Nanobody design against an archaeal UPF0033 protein

The target is a UPF0033 domain-containing protein from Archaea. Every effect on binding described here, like every structure, is computed rather than measured.

Target sequence: MTFEDTPTETLDAKGLNCPMPVVEAKRAVDDLDDGDVLEVVATDPGSVNDVAGWADNTPGVELEAQDEDETGGDTSSSDEPTRTIYTHYVRKTE

Starting nanobody: EVKLVESGGGLVQPGGSLRLSCAASGFTFSGYIFGWYRQTPGKQRDLVADISRKGKADYGDSVKGRFTISRDNTKNTVYLQMNSLKPEDTAVYYCAARTYRRVYEYYWGQGTQVTVSS

Structure prediction before any mutation:
Amino acid sequence: MTFEDTPTETLDAKGLNCPMPVVEAKRAVDDLDDGDVLEVVATDPGSVNDVAGWADNTPGVELEAQDEDETGGDTSSSDEPTRTIYTHYVRKTE
Amino acid sequence: EVKLVESGGGLVQPGGSLRLSCAASGFTFSGYIFGWYRQTPGKQRDLVADISRKGKADYGDSVKGRFTISRDNTKNTVYLQMNSLKPEDTAVYYCAARTYRRVYEYYWGQGTQVTVSS
Repeated sequence: MTFEDTPTETLDAKGLNCPMPVVEAKRAVDDLDDGDVLEVVATDPGSVNDVAGWADNTPGVELEAQDEDETGGDTSSSDEPTRTIYTHYVRKTE
Repeated sequence: EVKLVESGGGLVQPGGSLRLSCAASGFTFSGYIFGWYRQTPGKQRDLVADISRKGKADYGDSVKGRFTISRDNTKNTVYLQMNSLKPEDTAVYYCAARTYRRVYEYYWGQGTQVTVSS
């Protein structure tokens, strides 16, 4: 799913473990104006459920999209670690 | 060229008050989140209080009700009013600044010593 709006603000939460991406996202949304979009960038896979759950339970916050991507592309034929980047797009609706 | 300069620390008796100031320069002050942290020897820096761009304050549990963080965007200054000081508040207090885009890149002041003792 391609998110088409340019985010108003980016939160770099890479390396933060749950619940810190949501803790920081809530603070960032509070600094936005109504209608603004926050882009949350995380590496903890738990952020997928945590961000979705937070948005679902919080009036005035809507989850617009969630994307996954791998760093560095897939050029390794035998080894992994590929590092997944989770990107969450959250709109302040109130 | 980001610079944070703390002042206002010192020696104070239990129950006393101090007001810390953090003068900021070298960046657009209103775009930053600020915080006060403190450190005792042998321990990591602990969050005391922080303040959002719009002025929403959060506090560590041990200082709620006693400390107040504020910011003055016209003077590029962050304050920490510390009341009802206790010996356990003794520490070096640091001003810190960050943005959401660079959550791991804190700018730190040099620190100011606060000592609460009889």

The target's site spans a helix (R27, A28, D30, D31), strands (E9 to D12, K92) and loops (K14, L16, L32, D33). The starting binder meets it mainly through CDR2, which pairs charges, and CDR3, which adds packing and backbone hydrogen bonds. Numbering is sequential along each chain, with no antibody scheme.

1. I33L with R101S, versus the starting design: predicted binding is better. In CDR1, isoleucine only grazes target R27 and D31, whereas leucine rests against R27. In CDR3, serine gives up arginine's backbone hydrogen bond with target T10. Improved packing may outweigh that loss, but neither replacement is tested alone. This candidate becomes the current lead.

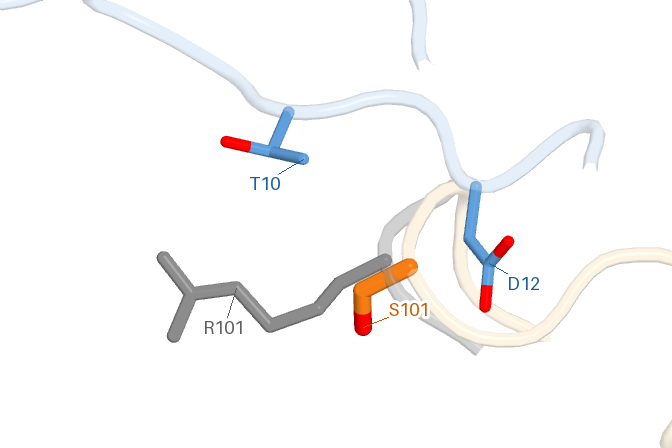
Binder R101S near target T10 and D12, with the old side chain gray, the new one orange and target residues blue. The close-ups each come from a single predicted structure, whose polar contacts are dashed; the text follows the consensus of the predictions, so the two can differ.

2. Once K54R is introduced in CDR2, the predicted interaction stays about the same. Arginine keeps lysine's salt bridge to target D33 and hydrogen bonds to D31 and L32, adding packing against L32. Either long, positive side chain apparently serves, despite target K92 nearby. The current lead keeps K54.

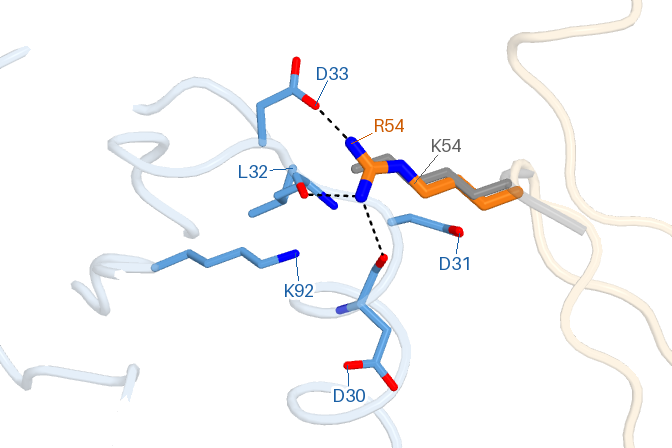
Binder K54R with target D31, L32, D33 and K92.

3. Y100H and V103K, both in CDR3: predicted binding deteriorates sharply. Binder Y100 lies against target L11, R27, A28 and D31 and hydrogen-bonds to D31, while V103 has only marginal contact. The candidate cannot be placed reliably, so its contacts are unknown. Histidine may be too small to fill in for tyrosine, although the lysine could also contribute. Neither is kept.

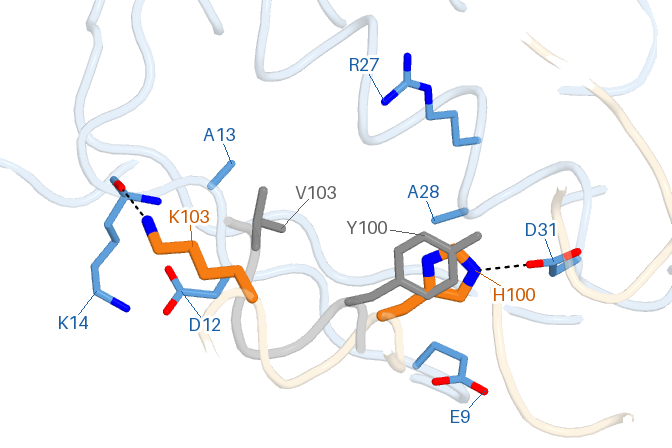
Binder Y100H and V103K with target E9, D12, K14, R27 and D31.

4. The candidate carrying G31S, S52T, R98Y and S101D is predicted to bind better than the current lead, and succeeds it. In CDR2, T52 retains serine's hydrogen bond to target D31 and, with an extra methyl group, packs against R27 and D31. In CDR3, Y98 forfeits a salt bridge to target E24 but exchanges a like-charge approach to R27 for a hydrogen bond. Binder D101 restores the backbone bond with target T10, while position 31 in CDR1 still makes no lasting contact. The gain cannot be assigned to one replacement.

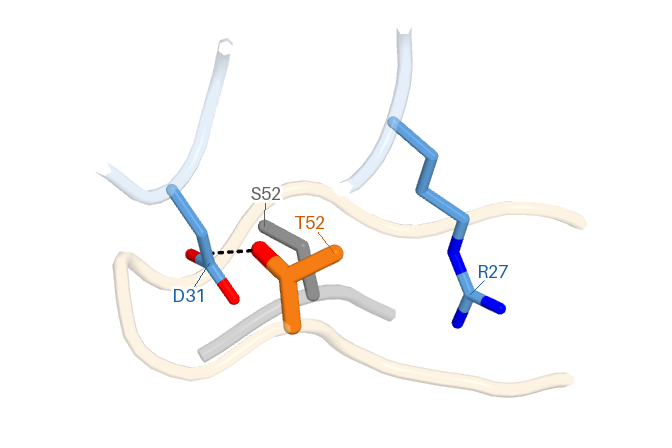
Binder S52T with target R27 and D31.

5. D50W with Y100H, versus the current lead: predicted binding is far worse, and both are dropped. No dependable complex emerges. Tryptophan cannot form the salt bridge from D50 in CDR2 to target R27, and histidine again replaces the well-packed tyrosine, so either could be responsible.

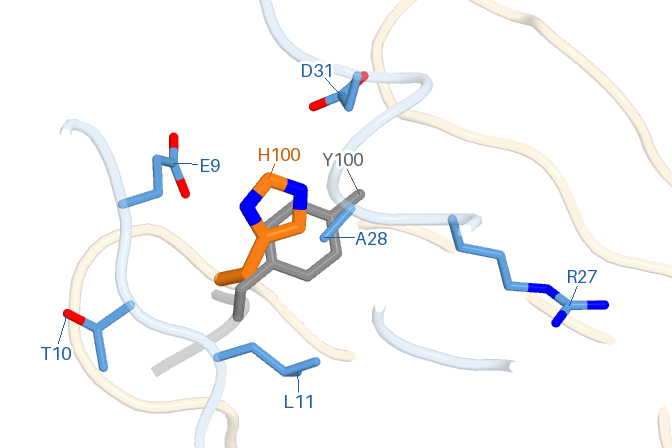
Binder Y100H with target L11, R27, A28 and D31.

6. Once T52G, R53K, Y100T and D101R are introduced, the predicted interaction weakens greatly, leaving its geometry uncertain. Binder R53 forms salt bridges with target E9 and D31, which lysine's smaller charged group may struggle to match. Glycine at 52 and threonine at 100 also offer the helix less surface. Arginine at 101 was accommodated at the start, making it a weaker suspect. The current lead stands.

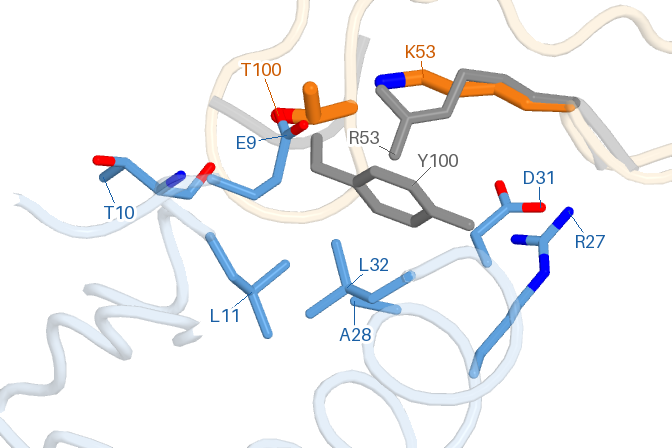
Binder Y100T and R53K, superimposed on the current lead's pose, with target E9, L11, A28 and D31.

7. V103P: modelled binding falls far below the current lead's. Valine brushes target L11 and D12; proline packs against D12, and binder R53 gains a hydrogen bond to the target's D31 backbone. These contacts do not explain the loss, which may reflect proline constraining CDR3. Valine stays.

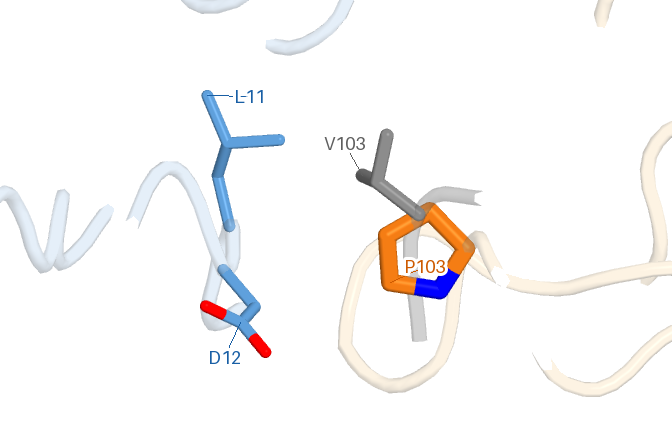
Binder V103P with target L11 and D12.

8. The K54Y candidate is predicted to be a much poorer binder, with no trustworthy placement, and is discarded. Tyrosine cannot supply lysine's salt bridge to target D33. Since arginine is tolerated here, this lone replacement suggests that position 54 needs positive charge, a flexible side chain, or both.

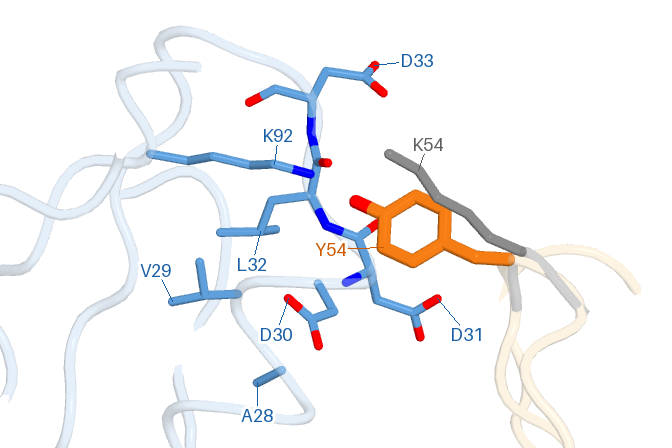
Binder K54Y, superimposed on the current lead's pose, with target D31, L32, D33 and K92.

9. L33I, T52S, Y98G and D101R, versus the current lead: predicted binding is far worse, with no settled arrangement. Three replacements restore starting residues, so suspicion falls on Y98G, though it is not isolated. Glycine removes the side chain that hydrogen-bonds to target R27 and may loosen CDR3. None is carried forward.

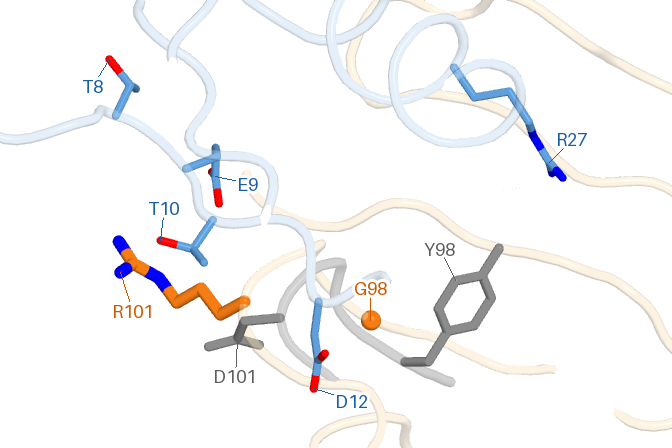
Binder D101R and Y98G with target E9, T10, D12 and R27.

10. Once T52K and D101Q are introduced, the computed interaction weakens severely, and the pair is dropped. New contacts cannot be assigned. Lysine would put a long, positive chain where compact threonine meets target R27 and D31, plausibly causing crowding and repulsion from R27. Glutamine might also disturb the contact with target T10.

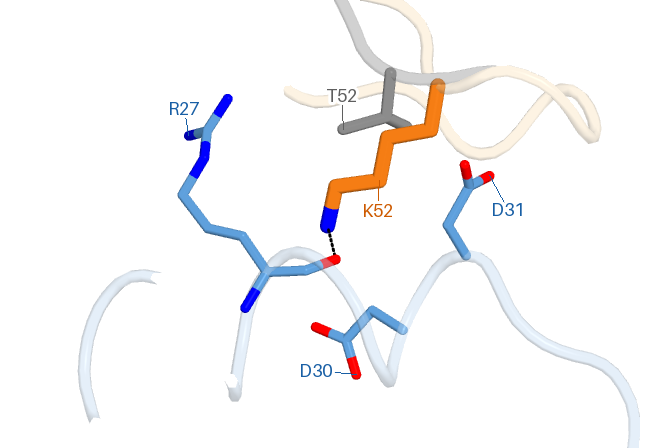
Binder T52K with target R27, D30 and D31.

11. Y106K, in CDR3: predicted binding improves, and this candidate becomes the current lead. Neither residue at 106 touches the target consistently, but binder Y104 gains packing against target D12 and a hydrogen bond to the K14 backbone. The benefit therefore seems indirect, perhaps arising from a shift in the loop.

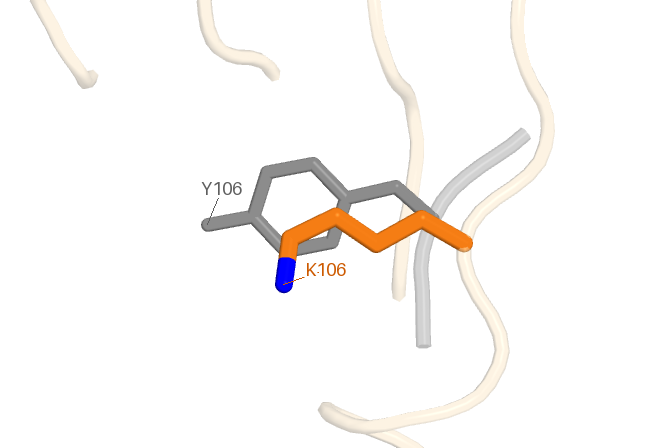
Binder Y106K, with no target residue near enough to draw.

12. The candidate with L33F, R53G, Y100F and Y104F is predicted to bind far less well and is set aside. Its placement is unreliable. Glycine removes the charge that pairs with target E9 and D31, both tyrosines lose their hydroxyl groups, and the lightly engaged binder position 33 grows bulkier. Several losses may add together.

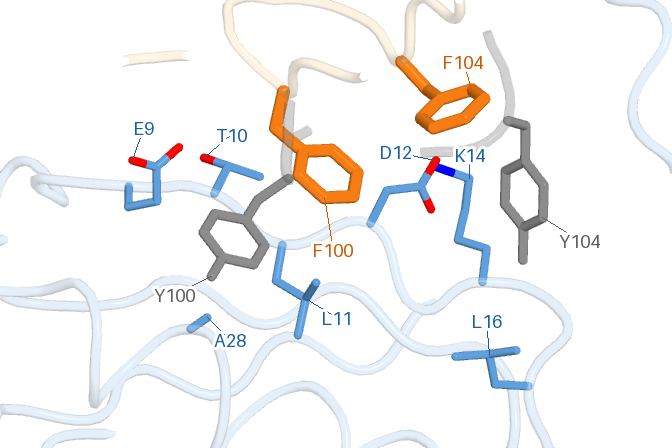
Binder Y100F and Y104F, superimposed on the current lead's pose, with target L11, D12, K14 and A28.

13. Y100Q with Y104K, versus the current lead: predicted binding is far worse, and no clear complex results. The replacements remove the rings that lie against target E9, L11, A28 and D31 (from 100) and D12 (from 104). Flexible polar chains probably reproduce those broad surfaces poorly. Both tyrosines remain.

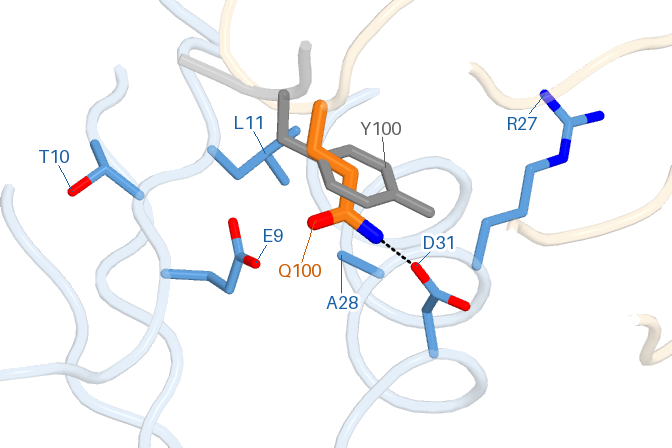
Binder Y100Q with target E9, L11, A28 and D31.

14. Once D50E and D101L are introduced, the modelled interaction weakens drastically, without a reliable geometry. Glutamate preserves the charge facing target R27, but its extra length may misalign the salt bridge. Leucine removes a negative charge near target E9, yet may upset the backbone pairing with T10. The cause is unresolved, and neither is kept.

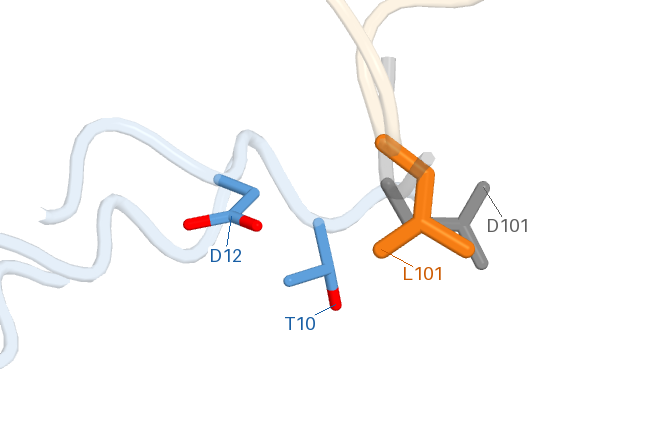
Binder D101L with target T10 and D12.

15. Y100F and Y104W: predicted binding deteriorates steeply, and the new contacts are indeterminate. Keeping both positions aromatic is apparently insufficient. Phenylalanine has no hydroxyl to offer target D31, and tryptophan may fit poorly beside target D12 and K14. The current lead is unchanged.

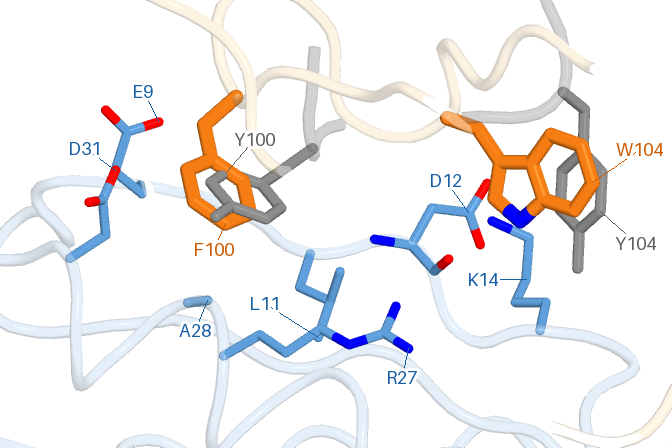
Binder Y100F and Y104W with target L11, D12, K14 and D31.

16. The V103P candidate, now built with K106 present, is predicted to bind worse than the current lead. Proline again turns a glancing contact with target D12 into packing, but binder Y98 loses its hydrogen bond to target R27, and binder Y104 its packing against D12. This fits the idea that proline distorts CDR3. Valine is retained.

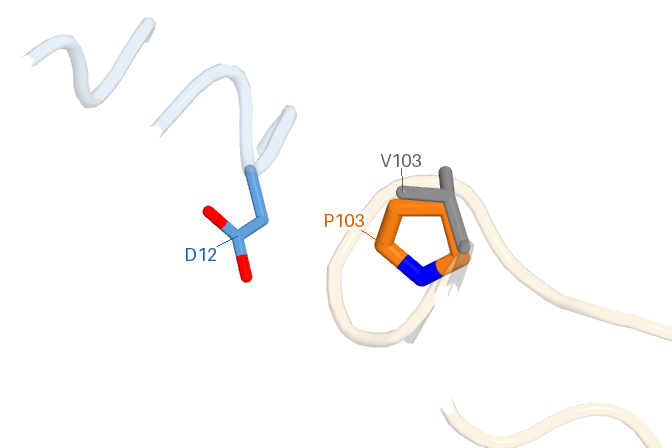
Binder V103P with target D12.

The best design is candidate 11, carrying G31S, I33L, S52T, R98Y, R101D and Y106K. Its predicted binding is far better than the starting design's, with moderate confidence in the modelled interface.

Final sequence: EVKLVESGGGLVQPGGSLRLSCAASGFTFSSYLFGWYRQTPGKQRDLVADITRKGKADYGDSVKGRFTISRDNTKNTVYLQMNSLKPEDTAVYYCAAYTYDRVYEKYWGQGTQVTVSS

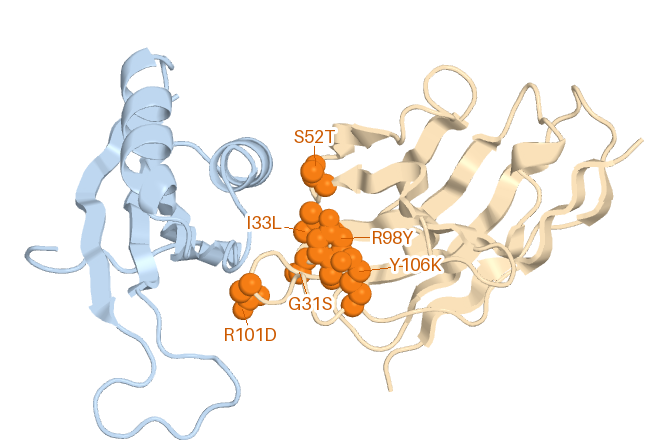
The final complex, with the target pale blue, the binder pale orange and side chains that differ from the start as orange spheres.

For this target, the predictions favor a CDR2 with complementary charges: binder D50 against target R27, R53 against E9 and D31, lysine or arginine at 54 against D33, and K56 against D30. A small hydroxyl-bearing residue at binder position 52 suits target D31. In CDR3 they favor tyrosines at 98, 100 and 104, with backbone hydrogen bonds from 100 and 101 to the target's strand, and lysine over tyrosine at 106. They disfavor tyrosine at 54 and proline at 103, each tested alone. They also argue for preserving binder Y100: every candidate lacking it is predicted to bind far worse, although each carries other replacements too.